A nanobody against a Cohnella HPr family phosphocarrier protein

An exposed loop phenylalanine marks this site on the target, an HPr family phosphocarrier protein from an unclassified Cohnella. Beside it lie a stretch of beta sheet and a helix. All structures and binding effects described here come from prediction rather than measurement.

Target sequence: MQNQFVIQNLLGLHVRPAKAIVASASQFNCAIHLEKGGARFSAKSLIGVLSAGIKFGDTVTLIAEGEGEAEAMKTIGDLLASPIEENPAKKVQQP

Starting nanobody: QVQLQESGGGLVQAGGSLRLSCAASGNTSGINFNGWYRQAPGKEREFVAGIIKDIERYADSVKGRFTISRDNAKNTVYLQMNSLKPEDTAVYYCAAYVRNTNELYWGQGTQVTVSS

Structure prediction before any mutation:
Amino acid sequence: MQNQFVIQNLLGLHVRPAKAIVASASQFNCAIHLEKGGARFSAKSLIGVLSAGIKFGDTVTLIAEGEGEAEAMKTIGDLLASPIEENPAKKVQQP
Amino acid sequence: QVQLQESGGGLVQAGGSLRLSCAASGNTSGINFNGWYRQAPGKEREFVAGIIKDIERYADSVKGRFTISRDNAKNTVYLQMNSLKPEDTAVYYCAAYVRNTNELYWGQGTQVTVSS
Repeated sequence: MQNQFVIQNLLGLHVRPAKAIVASASQFNCAIHLEKGGARFSAKSLIGVLSAGIKFGDTVTLIAEGEGEAEAMKTIGDLLASPIEENPAKKVQQP
Repeated sequence: QVQLQESGGGLVQAGGSLRLSCAASGNTSGINFNGWYRQAPGKEREFVAGIIKDIERYADSVKGRFTISRDNAKNTVYLQMNSLKPEDTAVYYCAAYVRNTNELYWGQGTQVTVSS
């Protein structure tokens, strides 16, 4: 399955967001790739993601094929569309 | 669903100005990113300008000439294009992104033609 995302991290997919994407993608057994401008990069390769040169405002296609592809699409899509790279520390929600 | 409609395109002489508008309708409360993209004949669609909250970013080729702005009361995004060049000739698309649903919406496009 595939879907298109706009990169909203103000500094693009630099080392911090790239590491988060790779760590998340590596939890899935399916094949996961990013596509920009006809070029395809493995989302499980830090060097691959960094070399893609993905910047703020770029439209990127996420491709997930195989076991768990729907969950991978949602999880990694949320990271791609994140406007700010922050630590994953959770806050307790209070009603 | 979000629906986007561009307007303000046309034919202009080099050095001239145009102001594009992108009116959003439907369930617009979830939009967190607005942007302008363009596609010249035989080329891929490319990023022109984007805005999140009050933070603006521009492609290098248009920086200093184009200004993105947003009027939240009118649900409308603008692209002010000054000092236009023939290289700016393209179909201009507005885009809106809804983070909660990871949905990207596109307008139908408006033609901008810059003659020398």

Numbering runs sequentially along each chain, without an antibody scheme. Changed residues always belong to the binder, and the residues they touch belong to the target. Each candidate is built from and compared with the incumbent, the best design so far.

1. Q: The binder's Asn32 (CDR1) hydrogen-bonds to the target's Gln8. In CDR3, Tyr97 rests on Phe5, Val6 and Ala81, while Asn102 touches Phe5 and hydrogen-bonds to Asp78. Is predicted binding worse or better with Asn32Leu, Tyr97Asn and Asn102Lys? A: Far worse, with no reliable pose. Leucine's side chain cannot hydrogen-bond, and asparagine probably covers the nonpolar patch poorly. The starting design stays.

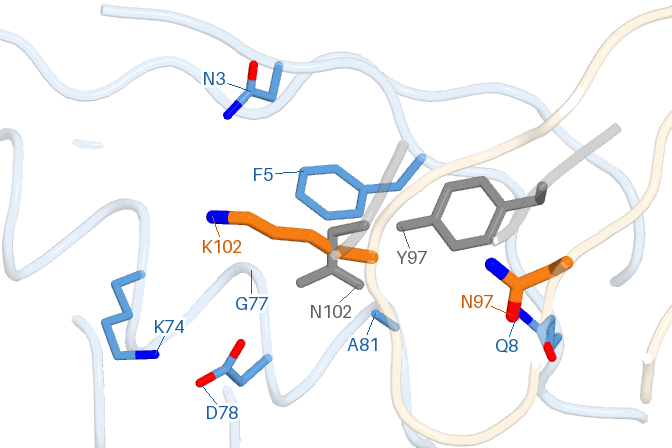
Asn102Lys and Tyr97Asn near Phe5, Asp78 and Ala81, with old side chains gray, new ones orange and target residues blue. Dashes in these pictures mark polar contacts in a single prediction; only those that persist from model to model count as bonds in the text.

2. Q: In which direction do Asn32Ser, at the Gln8 hydrogen bond, and Tyr97Trp, over Phe5, Val6 and Ala81, push predicted binding? A: Upward, and both carry forward. Ser32 only grazes Gln8, but Trp97 keeps the tyrosine's contacts and reaches Gln8 too. The binder's framework Trp106 gains a hydrogen bond to Gln4. The broader ring may help, though neither change is tested alone.

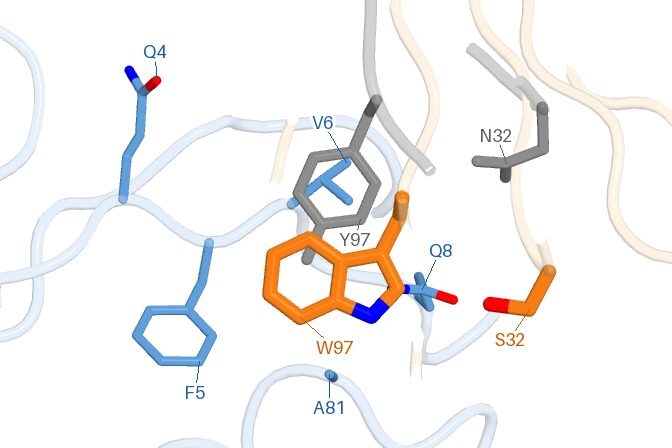
Tyr97Trp and Asn32Ser beside the target's Phe5, Val6, Gln8 and Ala81.

3. Q: In CDR2, Ile52 touches Gln8, Phe56 and Pro83, and Arg57 lies against Leu10 and Phe56. CDR3's Leu104 sits on Gln4 and Val6. Tell me whether Ile52Leu, Arg57Tyr and Leu104Gln affect binding. A: They seem to: predicted binding weakens sharply, and no trustworthy pose emerges. A polar amide may suit Val6 poorly, and the CDR2 changes could disturb the fit around Phe56.

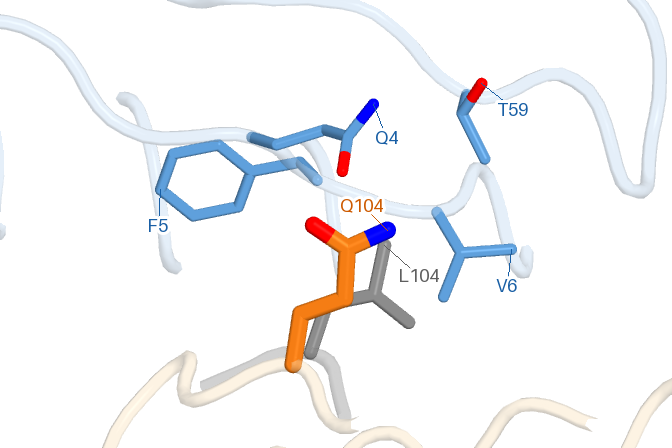
Leu104Gln overlaid on the incumbent's pose, near the target's Gln4, Val6 and Thr59.

4. Q: Ile52 meets Gln8, Phe56 and Pro83, CDR2's Glu56 has no steady partner, and Trp97 covers Phe5, Val6, Gln8 and Ala81. Statement: Ile52Val, Glu56Ala and Trp97Phe would impair recognition. True? A: Not true; predicted recognition improves, and all three are kept. Val52 retains Gln8 and Phe56, Phe97 retains Phe5, Val6 and Ala81, and Ala56 makes no steady contact. The binder's Arg99 now leans on Ala81, and its Asn102 gains a backbone hydrogen bond to Asn3. Smaller side chains may let the surfaces settle together.

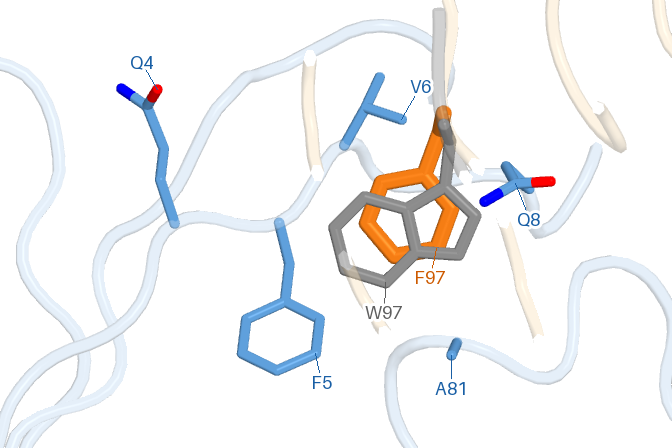
Trp97Phe against the target's Phe5, Val6, Gln8 and Ala81.

5. Q: Val52 and Arg57 both touch Phe56, and Phe97 covers Phe5, Val6 and Ala81. Is modelled binding worse or better with Val52Tyr, Arg57Trp and Phe97Ile? A: Much worse, without a dependable pose. The new rings may crowd Phe56, while isoleucine lacks the flat face of Phe97.

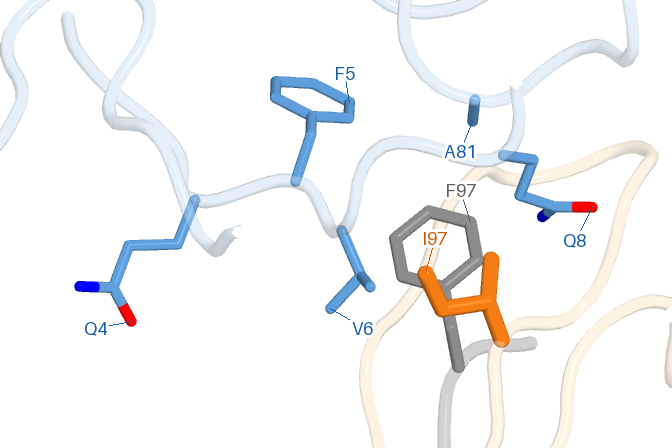
Phe97Ile near the target's Phe5, Val6 and Ala81.

6. Q: In the incumbent, Ser32 hydrogen-bonds to Gln8, and its CDR1 neighbor Phe33 nestles among Val6, Gln8 and Phe56. Which way do Ser32Asn and Phe33Val push predicted binding? A: Steeply downward, leaving the pose uncertain. The starting design accommodates Asn32, so suspicion falls on valine, probably too short to bridge Val6 and Phe56.

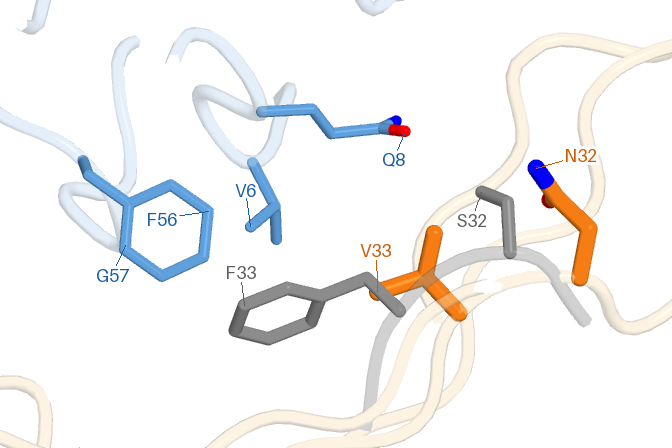
Phe33Val and Ser32Asn beside the target's Val6, Gln8 and Phe56.

7. Q: Do Ser32Arg at Gln8, Phe33Met between Val6 and Phe56, and Phe97Trp over Phe5, Val6 and Ala81 affect binding? A: They appear to: predicted binding falls greatly, with no convincing pose. Trp97 works in candidate 2, which points toward CDR1. Arginine may be too bulky there, and methionine too flexible to replace a ring.

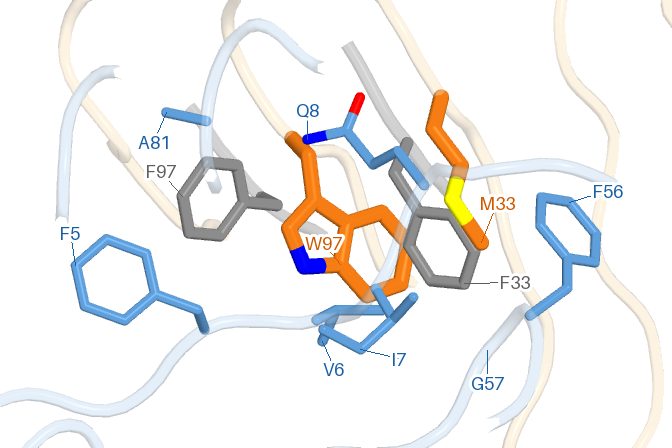
Phe33Met and Phe97Trp near the target's Phe5, Val6, Phe56 and Ala81.

8. Q: Val52 touches Gln8 and Phe56, CDR2's Asp54 has no steady contact, and Arg57 lies on Leu10 and Phe56. Statement: Val52Ala, Asp54Gly and Arg57Lys would impair recognition. True? A: Not true; predicted recognition holds about steady, and the incumbent stays. Ala52 keeps only Phe56, Gly54 remains unengaged, and the binder's Phe33 picks up Gly57. Lys57 preserves arginine's contacts, plausibly because it has a similarly long hydrocarbon stem.

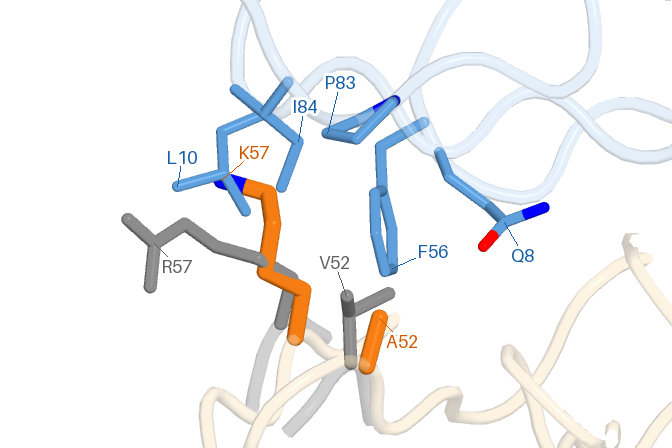
Arg57Lys and Val52Ala around the target's Gln8, Leu10 and Phe56.

9. Q: Phe33 contacts Val6, Gln8 and Phe56, CDR2's Gly50 just brushes Phe56, and Leu104 covers Gln4 and Val6. Is expected binding worse or better with Phe33Tyr, Gly50Asp and Leu104Asn? A: Far worse, and no pose is credible. Each change brings a polar group toward nonpolar surface, where shedding water is probably costly.

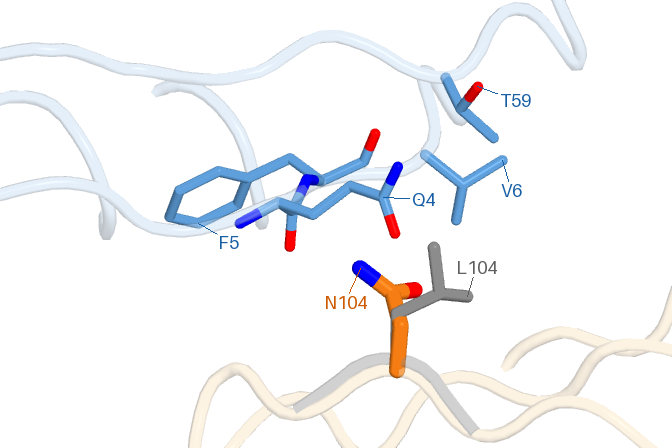
Leu104Asn placed on the incumbent's pose, beside the target's Gln4, Val6 and Thr59.

10. Q: In which direction do Ser32Arg at Gln8, Arg57Asn at Leu10 and Phe56, and Leu104Phe at Gln4 and Val6 push predicted binding? A: Sharply downward, with no reliable pose. Asparagine lacks the long stem that lies on Phe56, and the other changes may add unwelcome bulk.

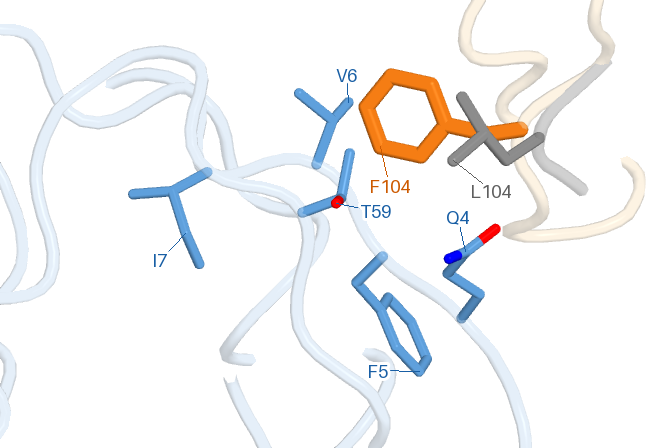
Leu104Phe superimposed on the incumbent's pose, near the target's Gln4, Val6 and Thr59.

11. Q: Phe97 covers Phe5, Val6 and Ala81. Asn102 touches Phe5 and hydrogen-bonds to Asn3 and Asp78, and Leu104 meets Gln4 and Val6. Tell me whether Phe97Trp, Asn102Gln and Leu104Phe affect binding. A: They seem to: modelled binding weakens greatly. Trp97 adds Gln8, Gln102 swaps the Asn3 bond for one to Lys74's backbone, and Phe104 trades Gln4 for Thr59. The binder's Arg99 loses Ala81. Enlarging all three may spoil the seating of CDR3.

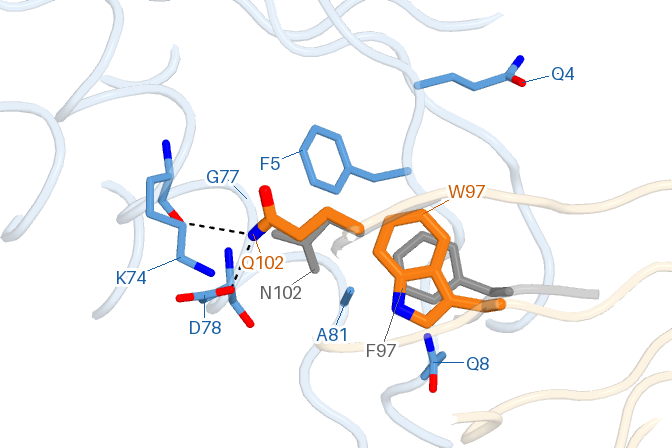
Asn102Gln and Phe97Trp near the target's Phe5, Lys74, Asp78 and Ala81.

12. Q: Gly50 skims Phe56, and Phe97 rests on Phe5, Val6 and Ala81. Statement: Gly50Leu and Phe97Arg would impair recognition. True? A: True; predicted recognition is badly impaired, and the pose is unresolved. Leucine may take space that Phe56 needs, while arginine brings charge to a nonpolar patch.

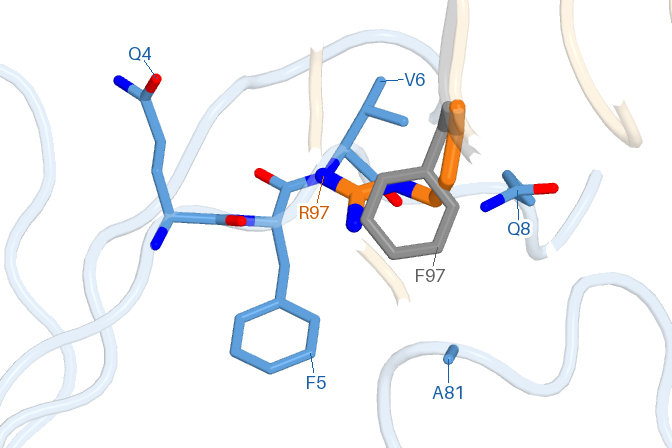
Phe97Arg laid onto the incumbent's pose, by the target's Phe5, Val6 and Ala81.

13. Q: Lys53 and Asp54 in CDR2 and Asn100 in CDR3 have no steady target contacts. Is predicted binding worse or better with Lys53Arg, Asp54Gly and Asn100Gly? A: Better, and all three enter the incumbent. Arg53 grazes Glu85, Gly100 grazes Lys74, Gly54 stays unengaged, and the binder's Phe33 gains Gly57. These light contacts hardly explain the gain. Freer loops or less negative charge near Glu85 might contribute.

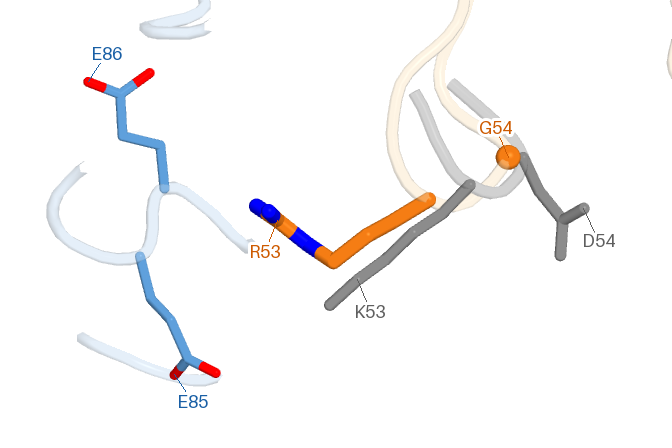
Lys53Arg and Asp54Gly near the target's Glu85 and Glu86.

14. Q: Gly50 brushes Phe56, Arg57 now rests on Phe56 alone, and Phe97 covers Phe5, Val6 and Ala81. Where do Gly50Arg, Arg57Lys and Phe97Trp send predicted binding? A: Far downward, with no dependable pose. Lys57 and Trp97 are each tolerated in earlier candidates, so crowding at position 50 is the likeliest cause.

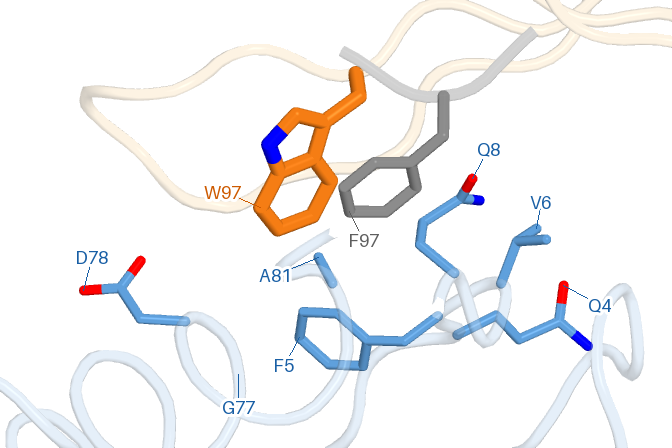
Phe97Trp beside the target's Phe5, Val6, Gln8 and Ala81.

15. Q: Phe97 lies on Phe5, Val6 and Ala81, and CDR3's Arg99 now touches Ser82. Do Phe97Leu and Arg99Asn affect binding? A: Apparently so: computed binding weakens severely, and the pose is uncertain. Leucine is nonpolar but may not match a ring's shape, and asparagine has less reach toward the helix.

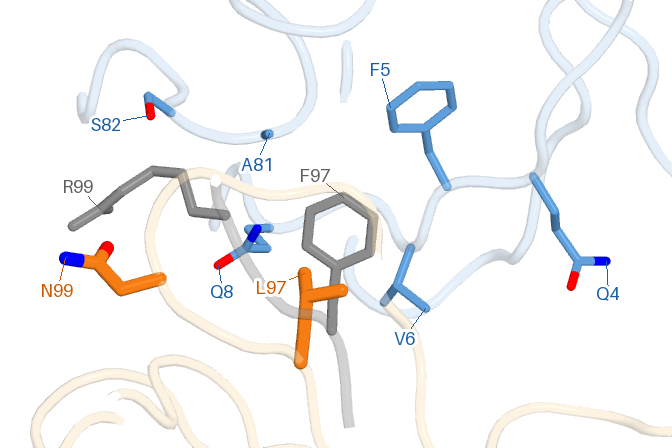
Phe97Leu and Arg99Asn near the target's Phe5, Val6, Ala81 and Ser82.

16. Q: Val52 touches Gln8 and Phe56, CDR2's Ile55 touches Leu10, and Leu104 touches Gln4 and Val6. Statement: Val52Thr, Ile55Leu and Leu104Phe would impair recognition. True? A: True; predicted recognition suffers greatly. Thr52 loses Gln8, Leu55 keeps Leu10, and Phe104 adds Thr59. The contacts do not explain so large a drop, although every candidate with Phe104 fares poorly.

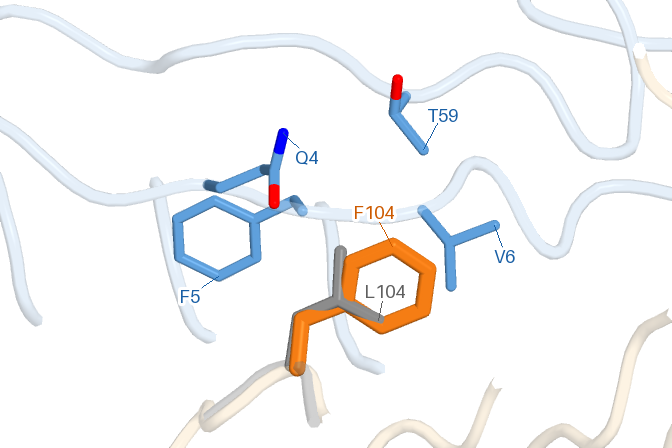
Leu104Phe against the target's Gln4, Val6 and Thr59.

17. Q: Is modelled binding worse or better with Arg99Thr, at Ser82, and Leu104Ala, at Gln4 and Val6? A: Worse. Thr99 hydrogen-bonds to Ala81's backbone, but Ala104 leaves Val6 and scarcely reaches Gln4. The lost nonpolar cover may outweigh the new bond.

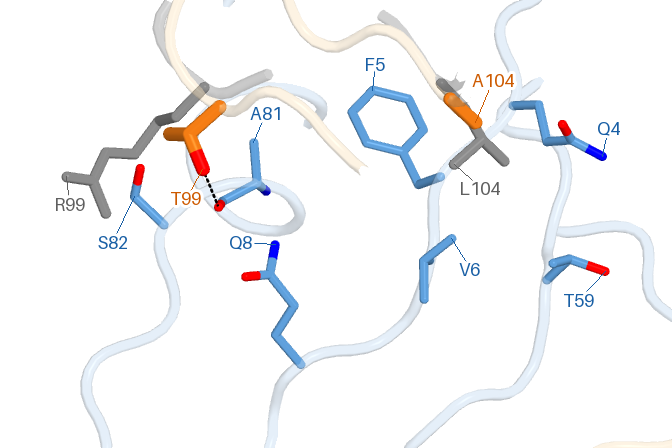
Arg99Thr and Leu104Ala near the target's Gln4, Val6, Ala81 and Ser82.

18. Q: Val52 meets Gln8 and Phe56, Arg57 meets Phe56, and Phe97 covers Phe5, Val6 and Ala81. In which direction do Val52Leu, Arg57Gln and Phe97Ile push predicted binding? A: Strongly downward, and the pose shifts. Leu52 adds Leu10, Gln57 hydrogen-bonds to Leu10's backbone, and the binder's Asn102 gains Ala81. However, Ile97 gives up Phe5 and Ala81 for Gln8, the binder's Ser32 loses its Gln8 bond, and its Phe33 loses Gln8 and Gly57. The new contacts at the edges apparently cannot repay these central losses.

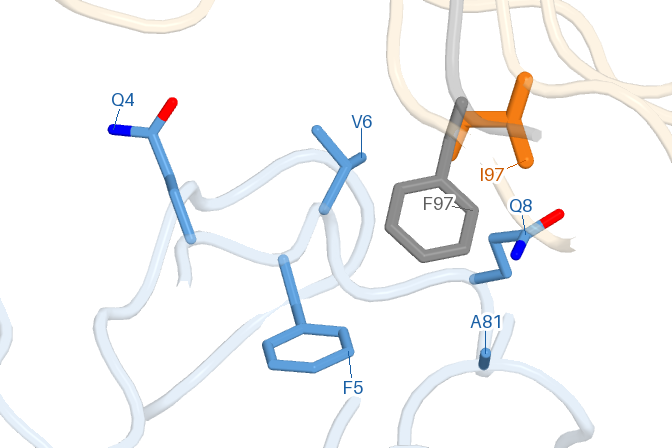
Phe97Ile among the target's Phe5, Val6, Gln8 and Ala81.

The best design overall is candidate 13, with a confidently modelled interface and far better predicted binding than the start. It carries Asn32Ser, Ile52Val, Lys53Arg, Asp54Gly, Glu56Ala, Tyr97Phe and Asn100Gly.

Final nanobody: QVQLQESGGGLVQAGGSLRLSCAASGNTSGISFNGWYRQAPGKEREFVAGIVRGIARYADSVKGRFTISRDNAKNTVYLQMNSLKPEDTAVYYCAAFVRGTNELYWGQGTQVTVSS

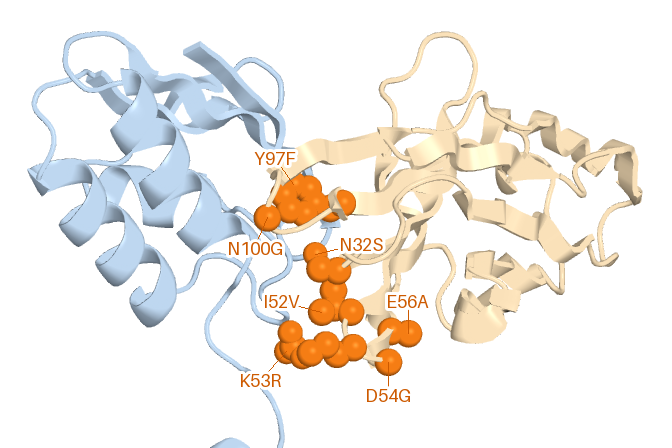
The final complex, with the target pale blue, the binder pale orange and side chains that differ from the start as orange spheres.

What does this target want from a binder? Most changes are tested in groups, so these preferences are inferences. The predictions favor aromatic rings on either side of the target's Val6: binder Phe33 toward Phe56, and Phe97 toward Phe5 and Ala81, where tryptophan can also serve. Around the target's Phe56, they favor glycine at binder position 50, a compact nonpolar residue at 52 and a long arginine or lysine at 57, with Ile55 covering nearby Leu10. Leucine at 104 suits the target's Gln4 and Val6.

Small polar side chains supply hydrogen bonds, from binder Ser32 to Gln8 and from Asn102 to Asn3 and Asp78. The binder's framework Tyr37, Phe47 and Trp106 contact the target's Phe56, Gly57 and Thr59 region but are never varied. The predictions disfavor any side chain at binder position 50, bulk at 32, losing the ring at 33 or 97, and polar, tiny or aromatic replacements at 104.